# Fitting an antibody to a LytTR domain

The surface this antibody covers is a helical stretch near the target's C-terminus, together with neighbouring loops, and it is rich in charged side chains. The target is a LytTR family DNA-binding domain-containing protein from Flavobacteriaceae.

Target sequence: MFVRSDRRMIKIDFNAIIYIESYSDYIKIHLANETITTREAISAIEAKLPKEQFIRIHRSYILSIANITSFTHEEITINNKSLPISRSYKKDVLNILEKF

Starting antibody Fv: VH: EVKLEESGGGLVQPGGSMKLSCAASGFTFSLYYYDWVRQSPEKGLEWVAEIDKGKNKLAIHYAESVKGRFTVSRDDSKSSVYLQMNSLRAEDTGIYYCSGGYSNYWGQGTLVTVSA VL: QVVLTQSPGIMSASPGEKVTITCSASSSVDQMYWFQQKPGTSPKLWIYSTSNLASGVPARFRGSGSGTSYSLTISRMEAEDAATYYCQQVDEDSETFGGGTKLEIK

Predicted complex (target, then binder):
């Protein structure tokens, strides 16, 4: 996908995305070696992402499923970082991840 | 075959107490959280309580209408969920369902009638 | 607490008709769940994550919406779809069901 960052359109490969974080009016797209910041709502970015590859776990977090290493009912570990599952997404997250 | 089976319902007077049980089989009980949901003609479906294993202790939530009166519990060794209901009111009358498997599995319900 | 208002309360549809059931929330919710219930049976999870069909749900069903406005749509009514449909939301402290929509076959 293409996102606007620093007055440029930047191509981001879905397979390069580790996780996405909401930050005020911007989002941070975390890649292996860099972070790309773009002015968009996290819900608008979620709509661009393939459902088979990404999971919304919190109003502030979208994760690449392939990069998840472990999870509980309350948090998901991705890239040695633990991110919270909010209760409003818990049923979805557990229904989706049980299938993997 | 996945099964949830509620029991313990019946007739009780206002102010009385009752304990419901939900026995689970056909899946790994400890992997899931569980909900109690009740149904009446007046209110339709109404969530009552949820119980899950948290990191260090149980994660429990109650509907505002039952806080302080109802206690949900689980015994993983018996694959069972319980609902202790105290200070019962006429408004607590309904069919009580146990739900698991992230809402994919429901028991058949047990009727609780609170009447003088 | 979030209040869910379903509309209509009761409706009838002929075989092959498009059916739309709405669920309005008193404040913004993150996701909507839908349950089907037939008389004398327990509720069944029908749609989760607003638009994902539960296992065994026919493809003629669709869920959609965001914020405070959600819907369940049947592209072509079948006799077996006659049931009561409930929407549900979950927030950090509670869960709320809508009042239900009773769908009858003509």
């Amino acid at each position: 996908m293409f996102v606007r960052s620093d007055r440029r359109m930047i191509k981001i490969d879905f397979n390069a995305i580790i996780y996405i974080e909401s930050y005020s009016d911007y989002i941070k797209i975390h890649l292996a070696n860099e972070t790309i910041t773009t002015r968009e709502a996290i819900s608008a970015i979620e709509a661009k992402l393939p459902k088979e590859q990404f999971i919304r776990i919190h109003r502030s977090y979208i994760l690449s499923i392939a990069n998840i290493t472990s999870f509980t009912h309350e948090e998901i570990t991705i890239n040695n970082k633990s991110l919270p599952i909010s209760r409003s997404y818990k049923k979805d997250v557990l229904n989706i991840l049980e299938k993997f | 075959e996945v099964k949830l089976e509620e029991s313990g319902g019946g007739l009780v007077q206002p102010g009385g107490s009752m304990k419901l049980s939900c026995a689970a089989s056909g899946f790994t009980f400890s992997l899931y959280y569980y909900d109690w949901v009740r149904q009446s003609p007046e209110k339709g479906l109404e969530w009552v309580a949820e119980i899950d294993k948290g990191k260090n202790k149980l994660a429990i939530h109650y509907a505002e209408s039952v806080k302080g009166r109802f206690t949900v519990s689980r015994d993983d060794s018996k694959s069972s969920v319980y609902l202790q209901m105290n200070s019962l009111r006429a408004e607590d009358t309904g069919i009580y369902y146990c739900s698991g498997g992230y809402s994919n599995y429901w028991g058949q319900g047990t009727l609780v009638t609170v009447s003088a | 607490q979030v209040v869910l208002t379903q509309s209509p309360g009761i409706m009838s549809a002929s075989p092959g008709e498009k059916v739309t059931i709405t669920c309005s929330a008193s404040s913004s919710v993150d996701q909507m769940y839908w349950f089907q219930q037939k008389p004398g049976t327990s509720p069944k999870l029908w749609i989760y994550s607003t638009s994902n069909l539960a296992s065994g749900v026919p493809a003629r069903f669709r869920g959609s919406g965001s914020g405070t406005s959600y819907s369940l749509t049947i592209s072509r009514m079948e006799a077996e779809d006659a049931a009561t449909y409930y929407c549900q939301q979950v927030d950090e402290d509670s869960e709320t069901f809508g009042g239900g929509t009773k769908l009858e076959i003509k």

All structures and outcomes here are computed predictions, with nothing measured. Numbering runs sequentially along each chain. Antibody residues are marked heavy or light, and unmarked residues belong to the target. Each trial mutates the best design so far, called the parent.

## Light Y33→N and light E95→D

What happens when both side chains shrink? The modelled interface is about as good as before, and the parent stays. In CDR-L1, light N33 gives up the tyrosine's hydrogen bonds to S88 and D92. Light D95 keeps the salt bridge to R87 and adds one to K91, so gains may offset losses.

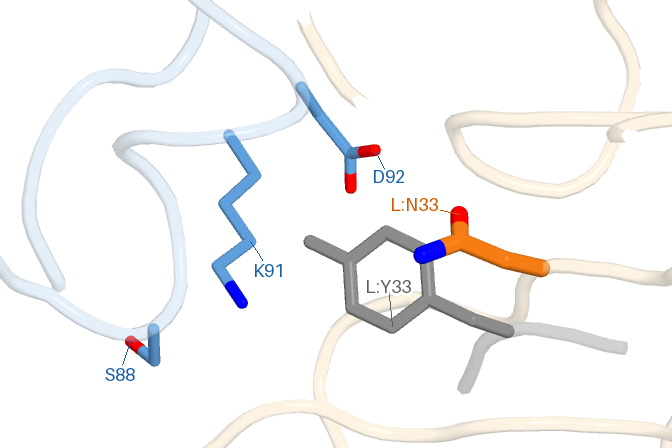
Light Y33→N beside S88, K91 and D92, with the old side chain gray, the new one orange and target residues blue, as in all close-ups. Each close-up shows one of several predicted models, with close polar atoms joined by dashes; the text follows the consensus of the predictions, so the two can differ.

## Heavy G54→L and light Q88→D

How do an added leucine and an added acid fare? The pair comes out ahead in the prediction and becomes the parent. Heavy L54, in CDR-H2, rests against E74, which glycine hardly reached. Light D88 turns a hydrogen bond with K91 into a salt bridge. Either the extra surface or the charge pairing could be responsible.

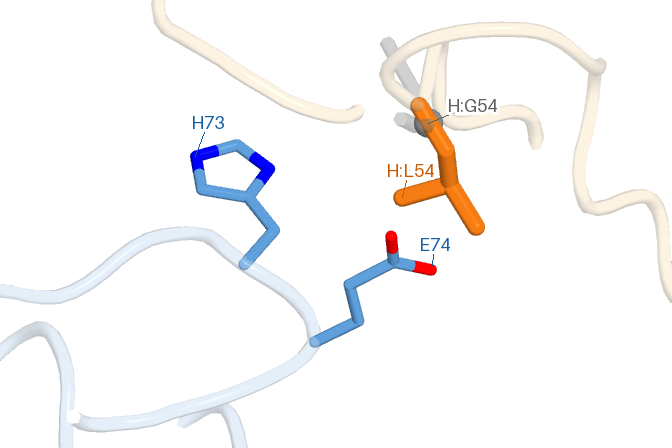
Heavy G54→L near H73 and E74.

## Heavy L31→R and light S51→T

What do arginine in CDR-H1 and threonine in CDR-L2 bring? They are predicted to improve binding, and both are carried forward. Heavy R31 keeps the backbone hydrogen bond to H73 and adds a salt bridge to E98. Light T51 bonds to K51 just as serine did, making arginine the likelier contributor.

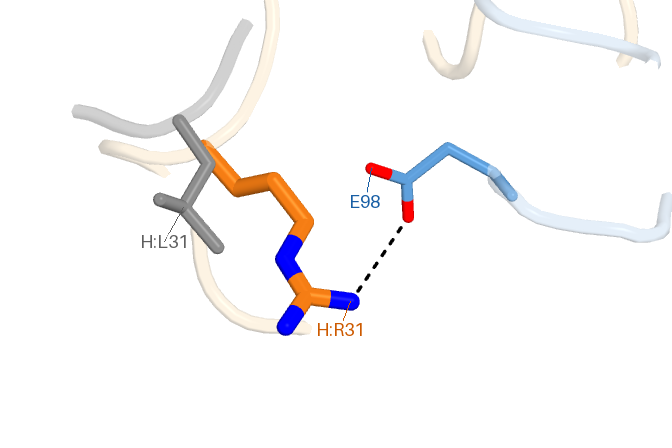
Heavy L31→R with E98.

## Light V90→K and light E92→D

How does CDR-L3 respond to a lysine and a shorter acid? This design falls far behind in the prediction, with no reliable placement on the target. In the parent, light V90 and light E92 both lie against R87. A positive charge so near R87 may be repelled, though the shortened acid could also matter.

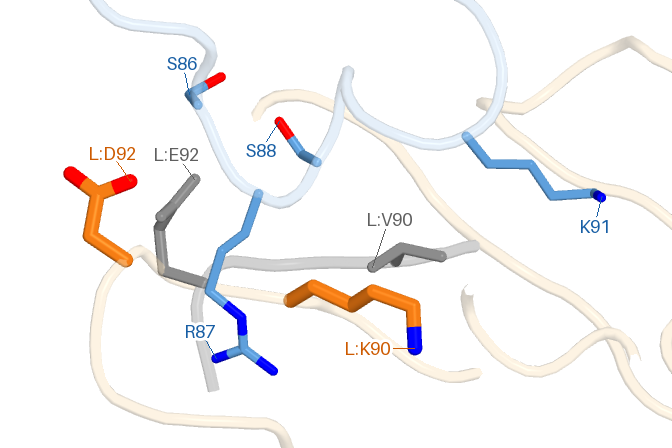
Light E92→D and light V90→K near S86, R87, S88 and K91.

## Heavy Y32→F and heavy N104→I

What if two polar side chains turn nonpolar? The modelled interface deteriorates sharply. Heavy I104, in CDR-H3, cannot make the asparagine's hydrogen bond to N95, and heavy Y102 loses its backbone bond to the same residue. Heavy position 32 is marginal before and after, so lost pairing with N95 is the more visible explanation.

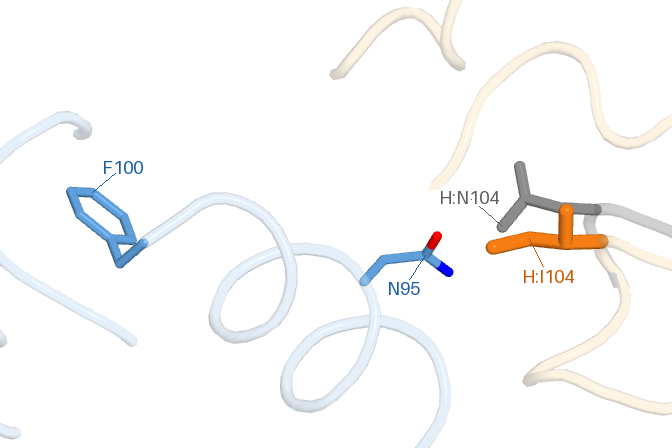
Heavy N104→I near N95 and F100.

## Heavy Y102→V and light Y48→F

Does it matter if these tyrosines are replaced? The result is expected to be a weaker binder. Heavy V102 still meets L94 and N95, but loses the ring's reach to E98 and F100 and the backbone bond to N95. Light F48, in the framework, retains contact with N95 and I96, which points toward the valine.

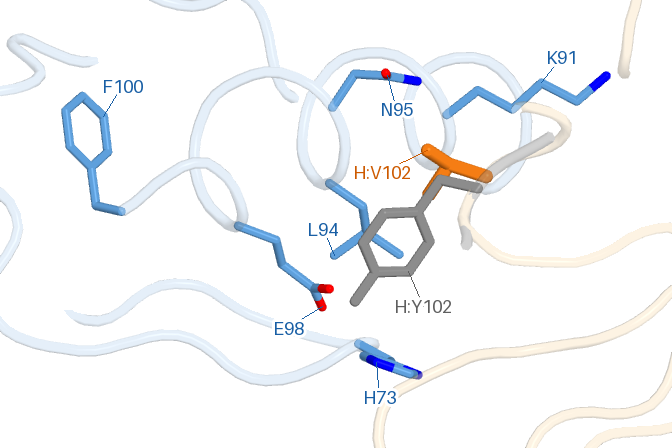
Heavy Y102→V amid H73, K91, L94, N95, E98 and F100.

## Heavy Y32→K and light D88→Q

What follows from adding a base and restoring the original glutamine? The changes are predicted to impair binding. Heavy K32 only grazes H73 and forms no salt bridge with E98. Light Q88 gives up the salt bridge to K91, while heavy Y33 slips off L94. Either mutation could account for the decline.

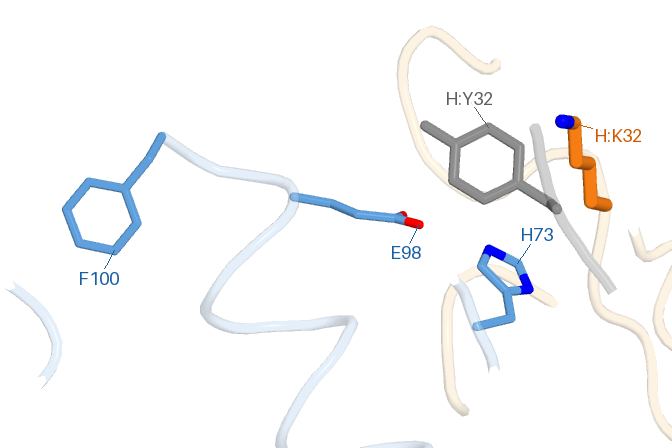
Heavy Y32→K near H73, E98 and F100.

## Heavy R31→K and light E95→K

How does lysine serve at these positions? The design comes out far behind in the prediction, and its docking is too uncertain to read. Heavy R31 had paired with E98, and light E95 with K91. The first swap preserves charge, but the second reverses it, plausibly setting lysine against lysine.

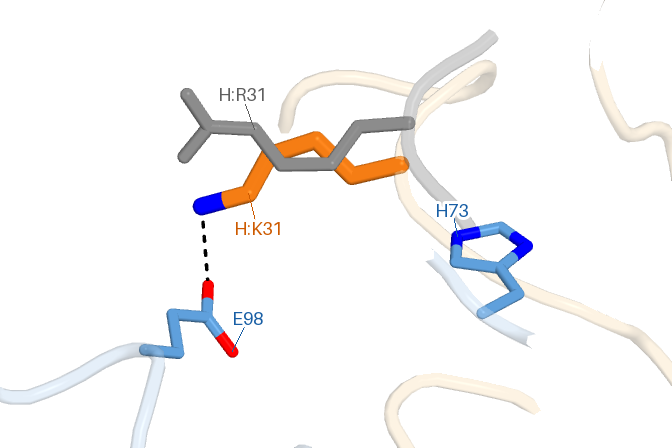
Heavy R31→K near H73 and E98.

## Heavy Y32→P and light T51→S

What comes of a proline in CDR-H1 and a return to serine? A much weaker binder is expected. Light S51 still bonds to K51, but heavy P32 makes no consistent contact. Its neighbours suffer too: heavy R31 loses H73, and heavy Y33 loses K90 and L94. Proline may be distorting the loop.

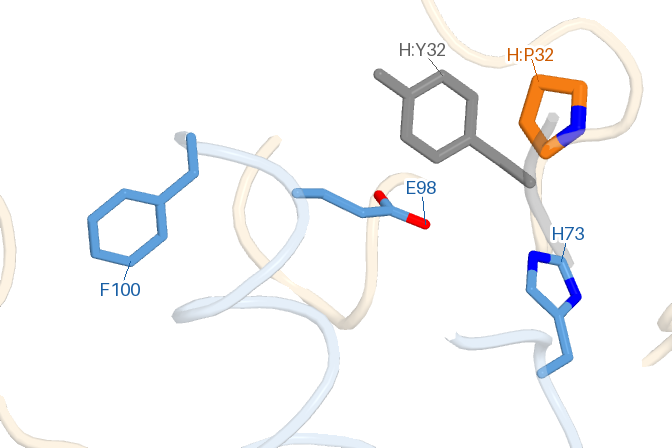
Heavy Y32→P near H73, E98 and F100.

## Light S49→E and light S94→R

What if two serines become charged? The modelled interface deteriorates greatly. Light E49 keeps its backbone bond to D92 but loses the serine's side-chain bond, placing acid beside acid. Light R94 keeps its backbone bond to R87 while bringing base toward base. Repulsion is plausible at both sites.

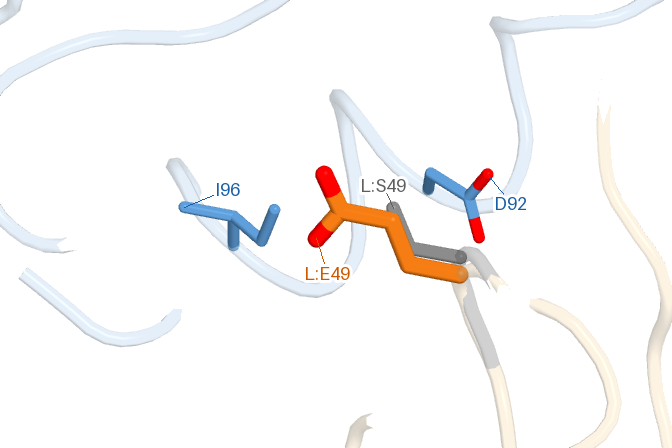
Light S49→E beside D92 and I96.

## Light S49→I and light D91→V

How do branched hydrophobic residues fare here? They are predicted to impair binding severely. Light I49 touches D92 and I96 but no longer hydrogen-bonds to D92. Light V91 retains the backbone bond to R87, while light D30 loses a salt bridge to R59. As with glutamate, losing the serine hydroxyl may be costly.

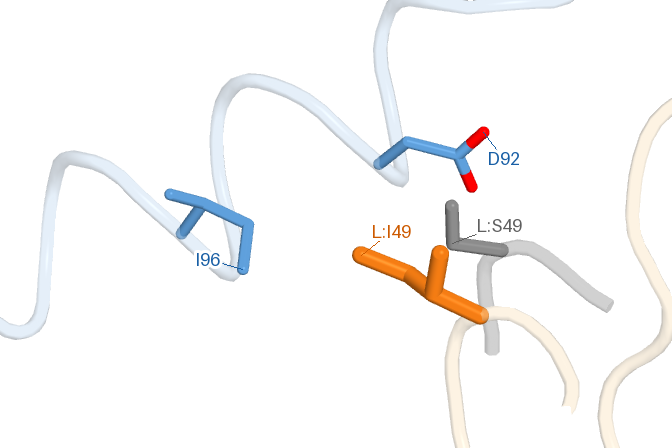
Light S49→I beside D92 and I96.

## Heavy D52→P and light D93→Y

What happens when these aspartates are replaced? The design ends up far behind in the prediction, without a dependable binding arrangement. Heavy D52 had hydrogen-bonded to H73 and formed a salt bridge with K90, and proline's side chain can do neither. Light D93 only brushed R87, so the heavy mutation is the stronger suspect.

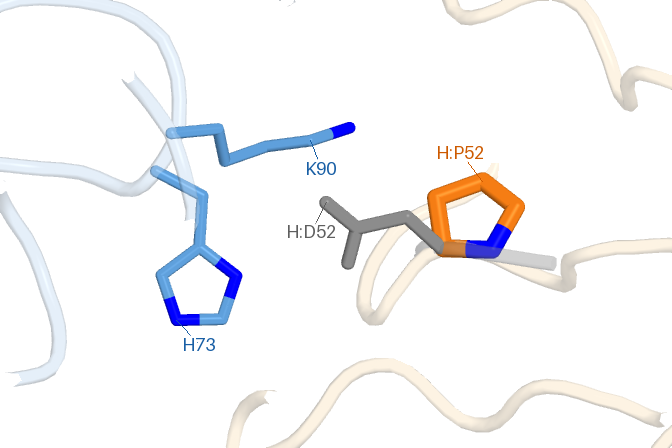
Heavy D52→P near H73 and K90.

## Heavy L54→F and light S94→I

What do larger hydrophobic side chains offer? This variant is expected to be a far weaker binder. Heavy F54 reaches T72 as well as E74, and light I94 keeps the backbone bond to R87. Elsewhere, light Q31 and light Y33 lose interactions with D92. The local contacts do not explain so large a drop.

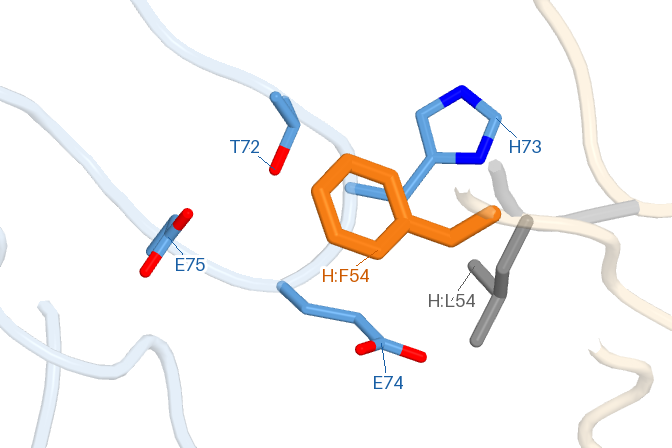
Heavy L54→F near T72, H73, E74 and E75.

## Heavy L54→Y and heavy G101→M

How does tyrosine do alongside a methionine in CDR-H3? The modelled interface deteriorates markedly. Heavy Y54 lies against T72 and E74, but heavy M101 finds no lasting partner, and adjacent heavy Y102 loses its backbone bond to N95. Replacing glycine may strain the loop, or an aromatic ring may suit heavy position 54 poorly.

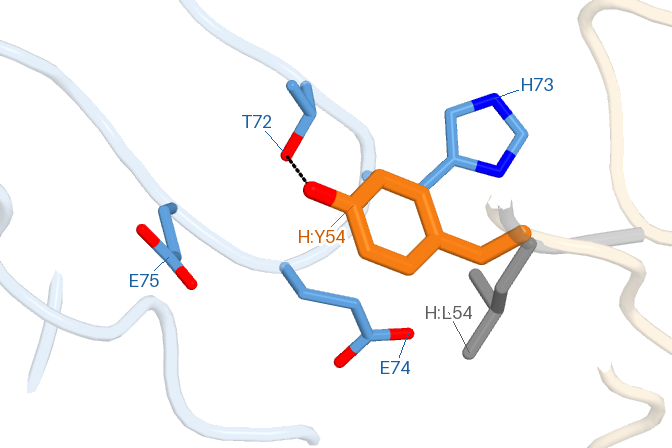
Heavy L54→Y near T72, H73, E74 and E75.

## Light Y48→L and light V90→F

What if one position loses a ring and another gains one? The design comes out ahead in the prediction and becomes the parent. Light L48 keeps N95 and trades I96 for K91 and D92. Light F90 keeps R87 and trades S88 for K91, while heavy Y32 gains a hydrogen bond to E98. Both new side chains may benefit from covering the hydrocarbon stem of K91.

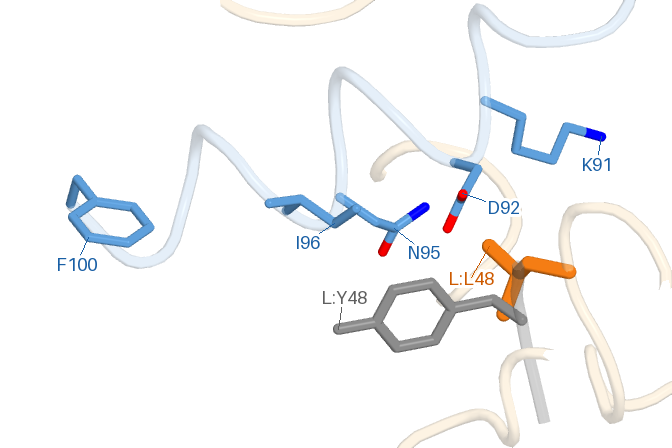
Light Y48→L amid K91, D92, N95, I96 and F100.

## Light D91→Q and light S94→R

How does CDR-L3 take these longer side chains? They are predicted to impair binding, so the parent stands. Both positions lose their backbone hydrogen bonds to R87, suggesting that the loop shifts. Light D88 and light E95 gain salt bridges to K91, apparently without compensating.

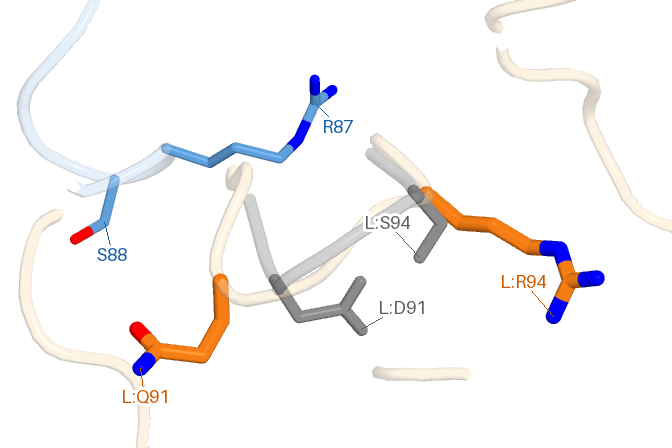
Light D91→Q and light S94→R near R87 and S88.

## What this target wants

The best design carries heavy L31→R and G54→L, with light Y48→L, S51→T, Q88→D and V90→F. It comes out far ahead of the start in the prediction, with a confidently modelled interface.

Final antibody Fv: VH: EVKLEESGGGLVQPGGSMKLSCAASGFTFSRYYYDWVRQSPEKGLEWVAEIDKLKNKLAIHYAESVKGRFTVSRDDSKSSVYLQMNSLRAEDTGIYYCSGGYSNYWGQGTLVTVSA VL: QVVLTQSPGIMSASPGEKVTITCSASSSVDQMYWFQQKPGTSPKLWILSTTNLASGVPARFRGSGSGTSYSLTISRMEAEDAATYYCDQFDEDSETFGGGTKLEIK

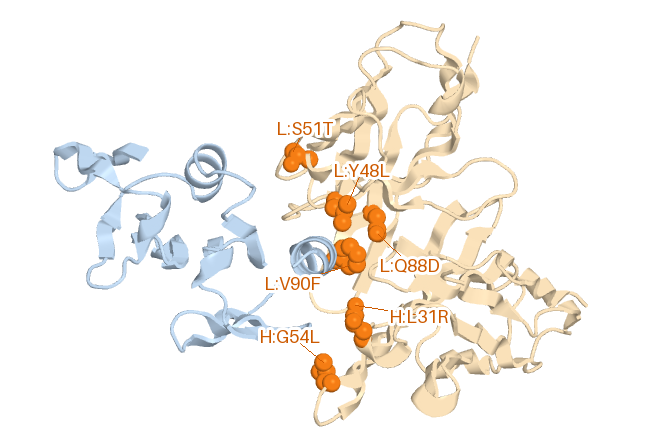
The final complex, with the target pale blue, the antibody pale orange and side chains that differ from the start as orange spheres.

Because mutations came in pairs, individual preferences remain inferences. Around R87, K90 and K91, the predictions favor acids at heavy 50 and 52, nonpolar cover from light L48 and light F90, and backbone bonds from light D91 and light S94. Heavy R31 and light D88 also arrived in favored pairs, although their salt bridges are absent from the final model.

Further along the helix, the predictions favor a small hydroxyl at light 49 for D92, asparagine at heavy 104 for N95, and tyrosines at heavy 32, 33 and 102 across L94 and E98. Beside E74, they favor leucine at heavy 54.

They disfavor designs that add positive charge to CDR-L3, put proline at heavy 32 or 52, place an aromatic ring at heavy 54, or remove the hydrogen-bonding side chains of light S49 and heavy N104.